Student: How does this minibinder sit on its target, the endodeoxyribonuclease RusA from Cereibacter?

Target: MTVAFPCRIELPWPPKELSPNARPHRMVLAKRKREYRADCAWLAKAACGKLNAQRAELRFTFRPPDRKGRDKDNMIASIKAGIDGLADALGVDDRRFEMDFEIGEPVKNGAVIVEVTPA

Starting binder: QHPSASERERRRQLRALRREFQENFRELAQELREIARSGGDNSYQRARIFARAMEQLRRNFRERVREVLQ

Structure prediction before any mutation:
């Protein structure tokens, strides 16, 4: 079996401190960003590995942890550290990502599904 | 006996796969040690994420080796 595209990565839902509406202590925020970036990088490396491409198309599906109303732009902002982690792992500058975002059905604890296609 | 071009290619692919796996596994083990050293509220959750990444790495390595050997 070869690596098939799109390659699917399941990211953890971002911690609440990464929400643009949150007001965490500066040190807590920095720690959560580092941790989320590292976690997303390792999940991407394990699932897809480094791409042999200079560009990538990424399709994000947010699966929230509950049915509360959520702002799509805030969810996108909450995963910025994770997107940096994807760039680290895939070996593609995040400026070369073409990203599309949609909201899917809730799932316990939440998840962010990323489908990656080199371009 | 002299290996054919396809045998040399297969050997090169297997060496690259093993090197990639060993490097990624070493890095994951180092990150897990850092999580254990630092502790914290979310260290258990993060350790589970790293364990999942290690399982995925092993599965991907086995499958890629199988594909080369076909």
């Amino acid at each position: 079996m070869t690596v098939a595209f799109p390659c699917r990565i399941e990211l953890p839902w971002p911690p609440k401190e990464l929400s643009p509406n949150a007001r965490p202590h500066r040190m807590v925020l920095a720690k959560r960003k580092r941790e989320y970036r590292a976690d997303c990088a390792w999940l991407a490396k394990a699932a897809c590995g480094k791409l042999n491409a200079q560009r990538a198309e990424l399709r994000f599906t947010f699966r929230p942890p509950d049915r509360k109303g959520r702002d799509k732009d805030n969810m996108i902002a909450s995963i910025k550290a994770g997107i940096d982690g994807l760039a680290d792992a895939l070996g593609v500058d995040d400026r070369r990502f073409e990203m599309d975002f949609e909201i899917g059905e809730p799932v316990k604890n939440g998840a962010v599904i990323v489908e990656v296609t080199p371009a | 006996q002299h290996p054919s071009a396809s045998e040399r290619e297969r050997r090169r692919q297997l060496r690259a796969l093993r090197r990639e796996f060993q490097e990624n596994f070493r890095e994951l083990a180092q990150e897990l040690r850092e999580i254990a050293r630092s502790g914290g509220d979310n260290s258990y959750q993060r350790a589970r994420i790293f364990a999942r990444a290690m399982e995925q790495l092993r599965r991907n390595f086995r499958e890629r080796v199988r594909e080369v050997l076909q």

Tutor: Two binder helices lie against a target helix. Binder E27, L28, E31 and F50 surround target W42, while Q56, L57 and N60 meet target A46. Binder I49 touches target P12, D39 and L43, and R46 forms a salt bridge with target D39. All structures and outcomes here are computed predictions for the interface, not measurements.

Student: What does N42L+L57E+E63I do to the binder?

Tutor: It is predicted to diminish binding greatly, leaving no reliable pose. Leucine cannot keep N42's hydrogen bond to target E35, and glutamate puts charge where L57 meets nonpolar target A46. Either could matter.

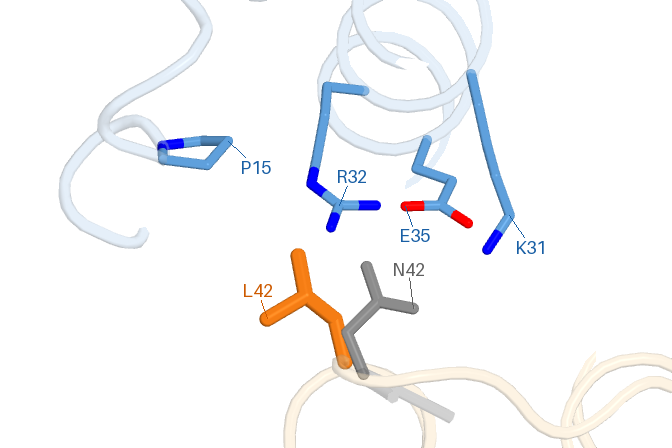
N42L near target K31, R32 and E35, with the old side chain gray, the new orange and target residues blue. Only one of the repeated predictions is pictured each time, with dashes for its possible hydrogen bonds; the text counts only contacts that most of the models share.

Student: And N60T?

Tutor: The modelled interface improves, making this the best design so far. Threonine keeps the hydrogen bond to target A46's backbone, and binder R64 gains one to target C48's backbone. The branched side chain may seat helix 2 better.

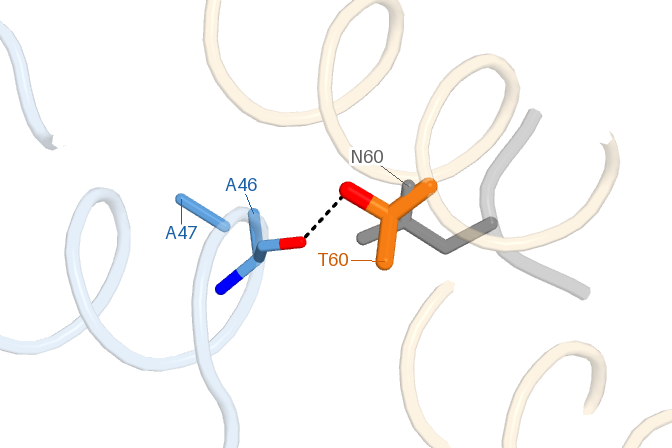
N60T beside target A46 and A47.

Student: What about L28Y+Q56R?

Tutor: Predicted affinity is much lower. Y28 adds backbone hydrogen bonds at target W42 and A46, and R56 at target R8. However, binder R52 trades its backbone bond with target E10 for a salt bridge, and R64 loses target C48. The larger side chains may displace the helices.

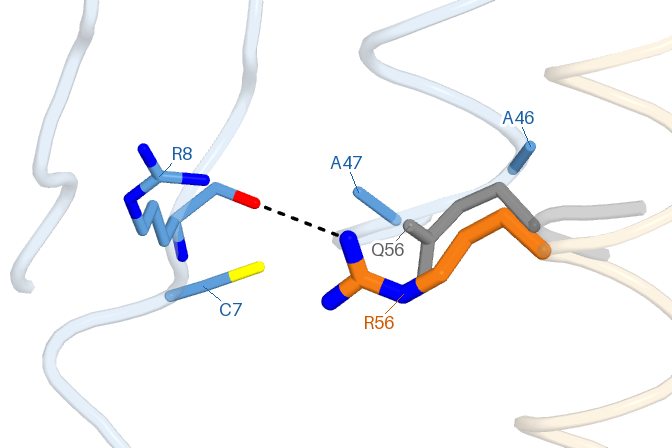
Q56R with target R8, A46 and A47.

Student: How does N42T+R52T+R64I fare?

Tutor: The modelled interaction gets weaker. T42 hydrogen-bonds to target K31 and E35, which asparagine only grazed, and I64 exchanges the C48 bond for packing on target M1, T2 and V3. Short T52 loses the bond to target E10, a possible cost.

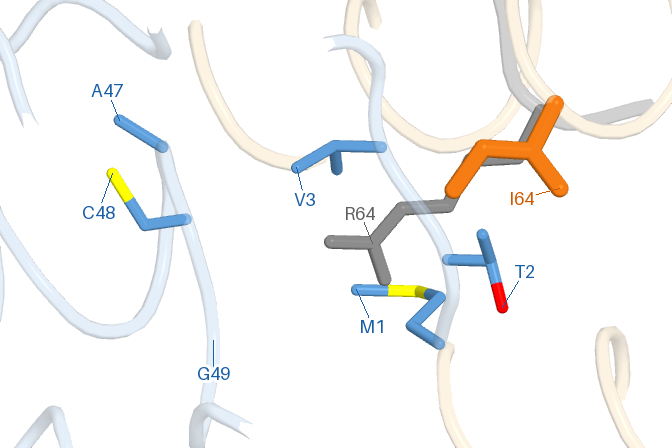
R64I near target M1, T2, V3 and C48.

Student: Next, R46F+R64S?

Tutor: The predicted effect is strongly negative, with no dependable pose. Phenylalanine cannot replace R46's salt bridge to target D39, and serine is probably too short to reach target C48.

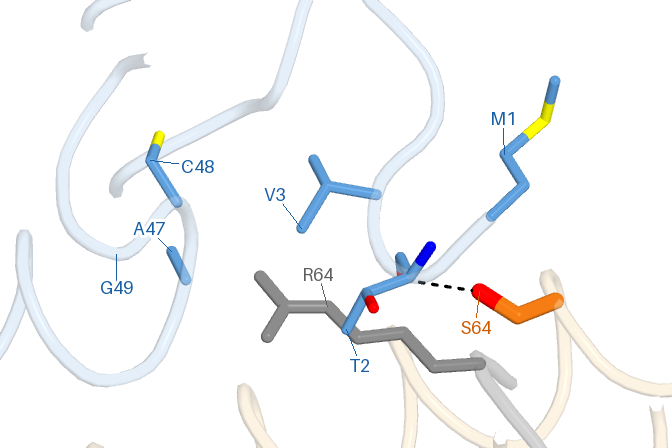
R64S near target M1, T2, V3 and C48.

Student: What happens with L57W?

Tutor: The modelled interface deteriorates sharply. Tryptophan still rests on target A46, but binder F50 loses target D39 and R64 loses target C48. The large ring probably wedges the helices apart.

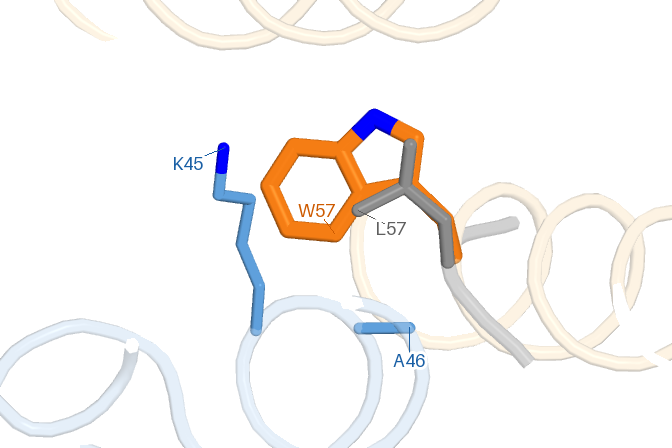
L57W beside target K45 and A46.

Student: And E31V+R64Y?

Tutor: Predicted affinity is far lower, and the pose becomes uncertain. E31 only brushed target W42, while R64 bonded to target C48. The old contacts cannot separate the two substitutions.

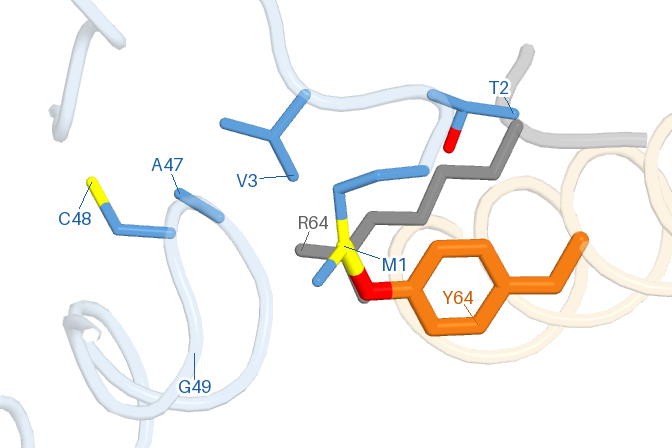
R64Y near target M1, T2, V3 and C48.

Student: What does E20M+R64F give?

Tutor: A much weaker modelled interaction, again without a trustworthy pose. Binder E20 had no stable contact, so suspicion falls on a ring replacing R64's bond to target C48, though neither substitution is isolated.

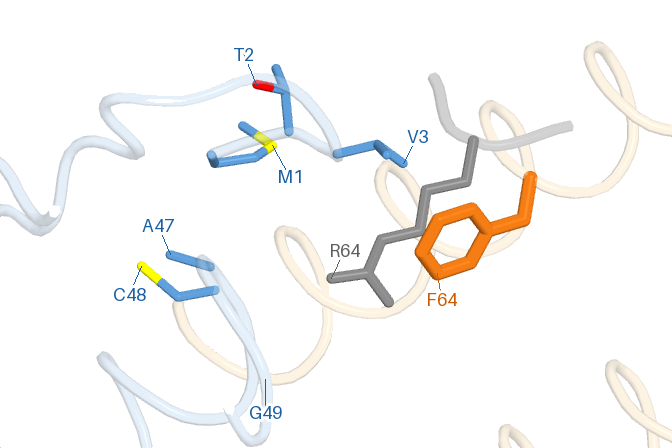
R64F near target M1, T2, V3 and C48.

Student: How about R52Y?

Tutor: Predicted binding is essentially unchanged, so R52 stays. Tyrosine gives up the backbone bond to target E10 and leans on target L43, apparently an even trade of polar for nonpolar contact.

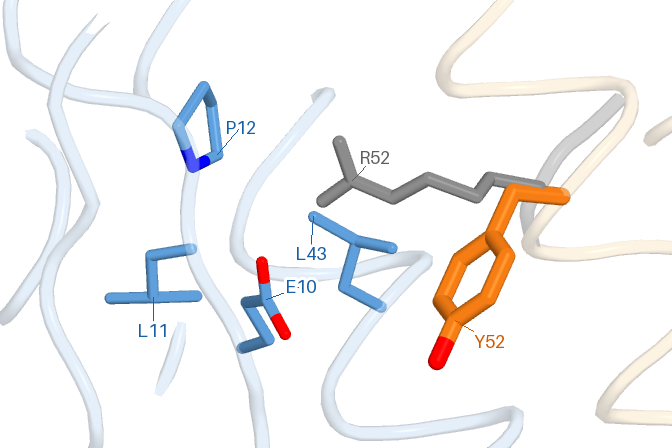
R52Y with target E10, P12 and L43.

Student: And L28V+E67K?

Tutor: This step is predicted to diminish binding. V28 still touches target W42, and position 67 still skims the target's N-terminus. The contacts explain little, though valine is shorter and less helix-friendly than leucine.

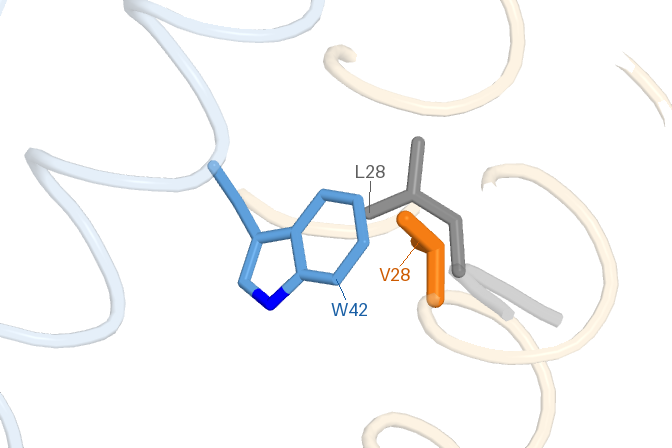
L28V beside target W42.

Student: What comes of L17E+N42T?

Tutor: Predicted affinity is higher, and this becomes the best design so far. Position 17 loses its packing on target M1, but T42 packs against target R32 and hydrogen-bonds to target E35. Threonine's methyl and hydroxyl plausibly suit these long, charged side chains, although the credit belongs to the pair.

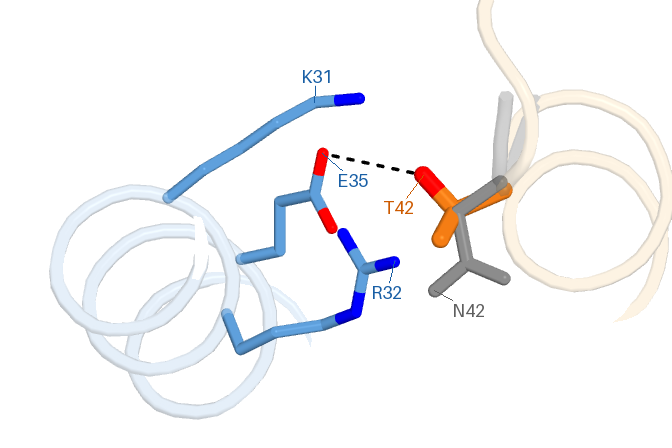
N42T with target K31, R32 and E35.

Student: Next, R46S+Q56E+V68I?

Tutor: The modelled interaction gets far weaker. S46 loses the salt bridge to target D39, E56 loses target A47, and I68 hardly reaches target T2. Binder D41 and T42 also release target R32. Disruption of this charged patch is a likely cause.

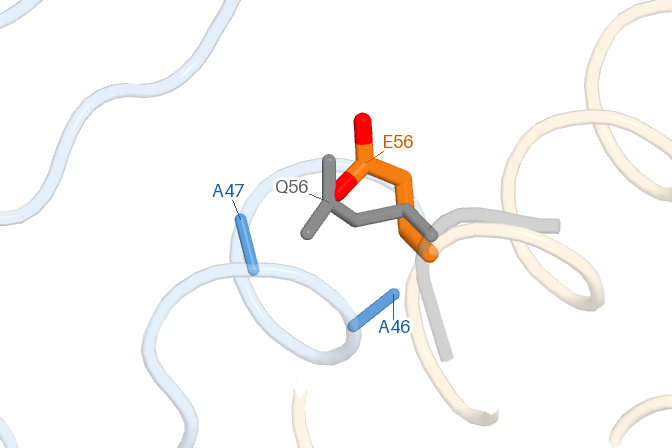
Q56E beside target A46 and A47.

Student: What about E27F+D41G?

Tutor: The modelled interface deteriorates markedly. F27 packs on target W42 as glutamate did, but glycine erases the binder loop's salt bridges to target K31 and R32, and may loosen that loop. Binder R64 also loses target C48.

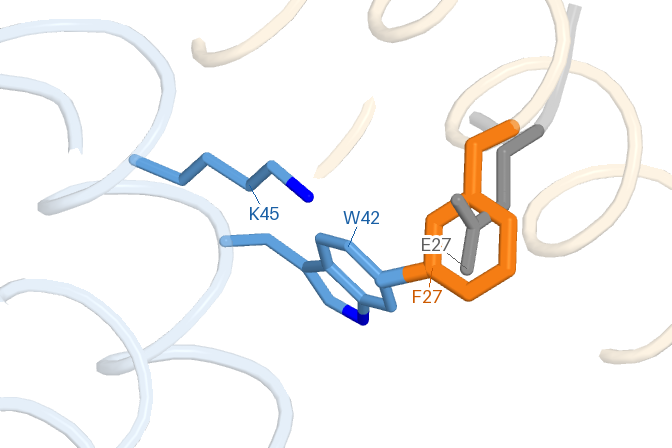
E27F with target W42 and K45.

Student: And E34R?

Tutor: The predicted effect is negative. Neither side chain holds a target contact, so the contacts do not explain it.

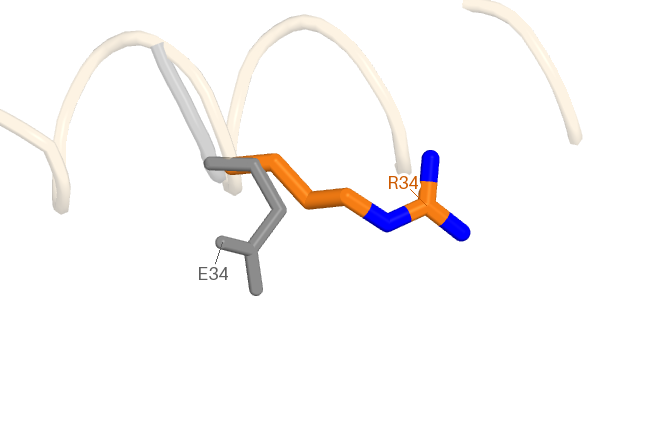
E34R, with no target residue near enough to draw.

Student: How does E67T+V68Y turn out?

Tutor: Predicted affinity stays about level, and the pair is not kept. T67 drops faint contacts with the target's N-terminus, while Y68 gains packing on target M1.

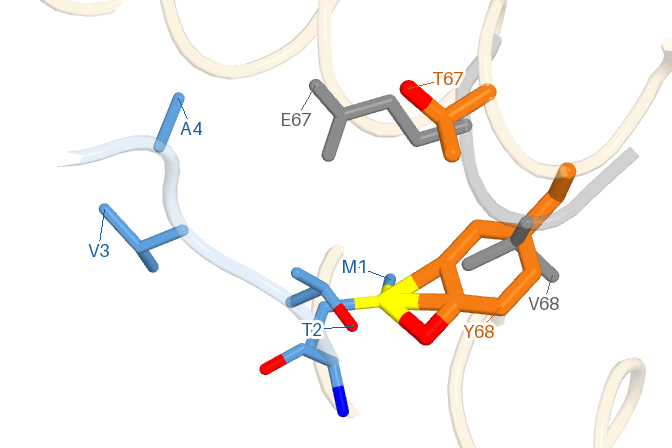
E67T+V68Y near target M1, T2, V3 and A4.

Student: What does L28M do?

Tutor: It lowers predicted affinity. Methionine packs on target W42 as leucine did, while contacts elsewhere shuffle: binder R46 gains a salt bridge to target E35, D41 loses one to target K31, and F50 replaces I49 against target D39. No clear cause emerges.

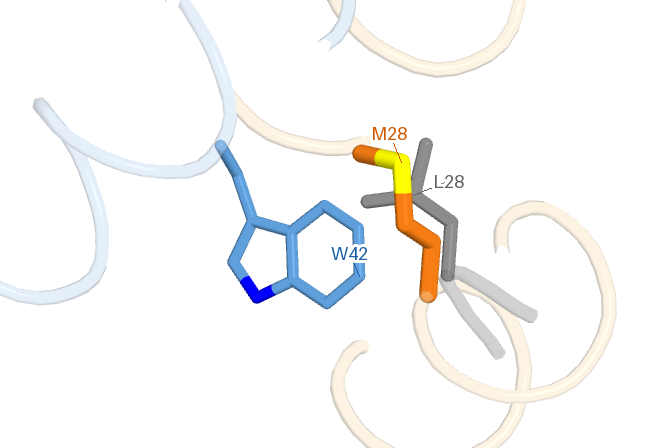
L28M beside target W42.

Student: And Q13F+A53W+L57M?

Tutor: The predicted effect is heavily negative, with no credible pose. Q13 had no lasting contact, and L57 rested on target A46. Little A53 faced target W42, L43 and A46, where tryptophan probably cannot fit, though it is not tested alone.

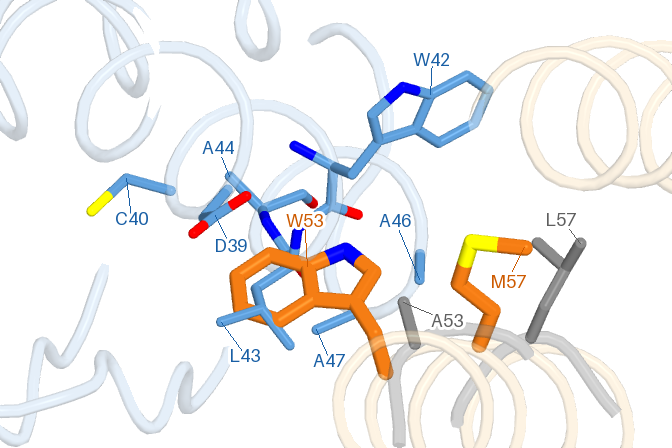
A53W+L57M laid onto the earlier design's pose, near target W42, L43 and A46.

Student: What about F50M+R64I?

Tutor: The modelled interaction gets stronger, giving a new best design so far. Flexible M50 keeps target W42 and adds target D39. I64 swaps the C48 bond for packing on target M1, T2 and V3, and binder E17 now touches target M1 and hydrogen-bonds to T2. Isoleucine may suit this partly nonpolar terminus, but R64I also appeared in an unfavorable combination, so context matters.

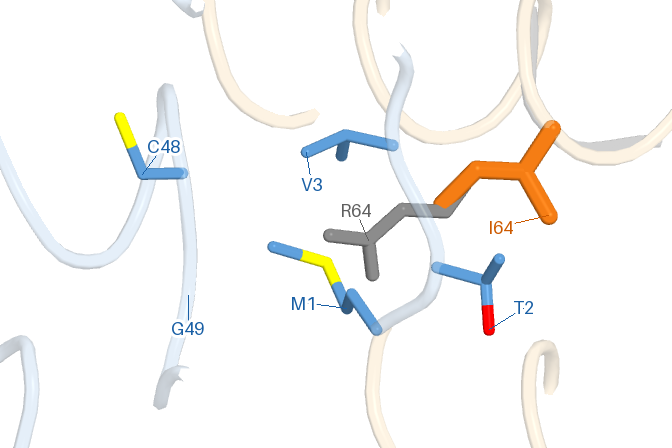
R64I with target M1, T2, V3 and C48.

Student: And Q1S+L28M+Q56V?

Tutor: This step is predicted to boost binding and is kept. S1, like Q1, makes no stable contact. M28 extends from target W42 to A46, and V56 covers target A46 and A47 as glutamine did, but without polarity. Binder R52 and A53 gain packing on target L43, though M50 loses target D39. Since L28M alone was unfavorable earlier, V56 or the changed surroundings may make the difference.

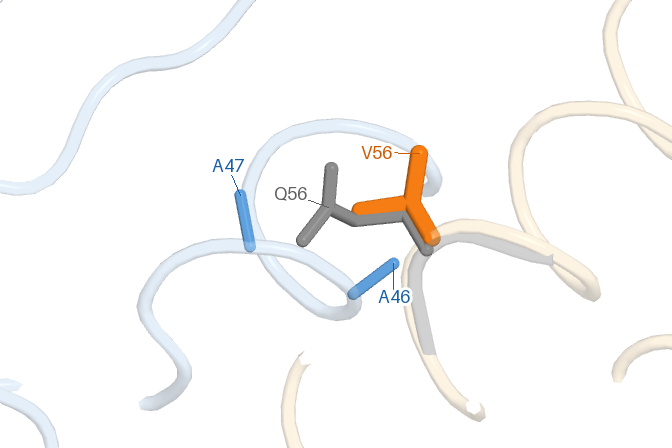
Q56V beside target A46 and A47.

Student: Which design is best overall?

Tutor: This one, with a confidently modelled interface and far higher predicted affinity than the start. It carries Q1S+L17E+L28M+N42T+F50M+Q56V+N60T+R64I.

Final binder: SHPSASERERRRQLRAERREFQENFREMAQELREIARSGGDTSYQRARIMARAMEVLRRTFREIVREVLQ

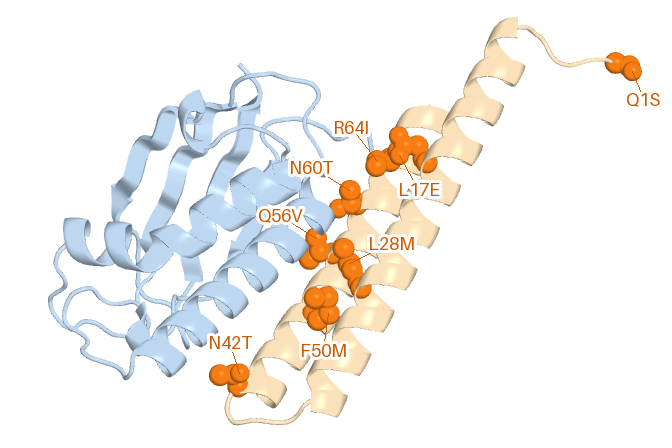
The final complex, target pale blue and binder pale orange, with side chains differing from the start as orange spheres.

Student: So what does this target want from a binder?

Tutor: The predictions favor a snug, mostly nonpolar center over target W42, L43, A46 and A47: medium-sized side chains at binder 28, 49, 50, 56 and 57, a small one at 53, and threonine bonding to the target backbone from 60. Beside it, they favor matched polar groups, with binder D41 facing target K31 and R32, T42 bonding to target E35, and R46 pairing with target D39. At the target's N-terminus, binder I64 supplies packing, and E17 and E20 hydrogen bonds.

They disfavor tryptophan at binder 57 and arginine at 34. With less certainty, since these substitutions came in groups, they also argue against rings at 28, 53 or 64, charge at 56 or 57, and removing the salt bridges from 41 and 46.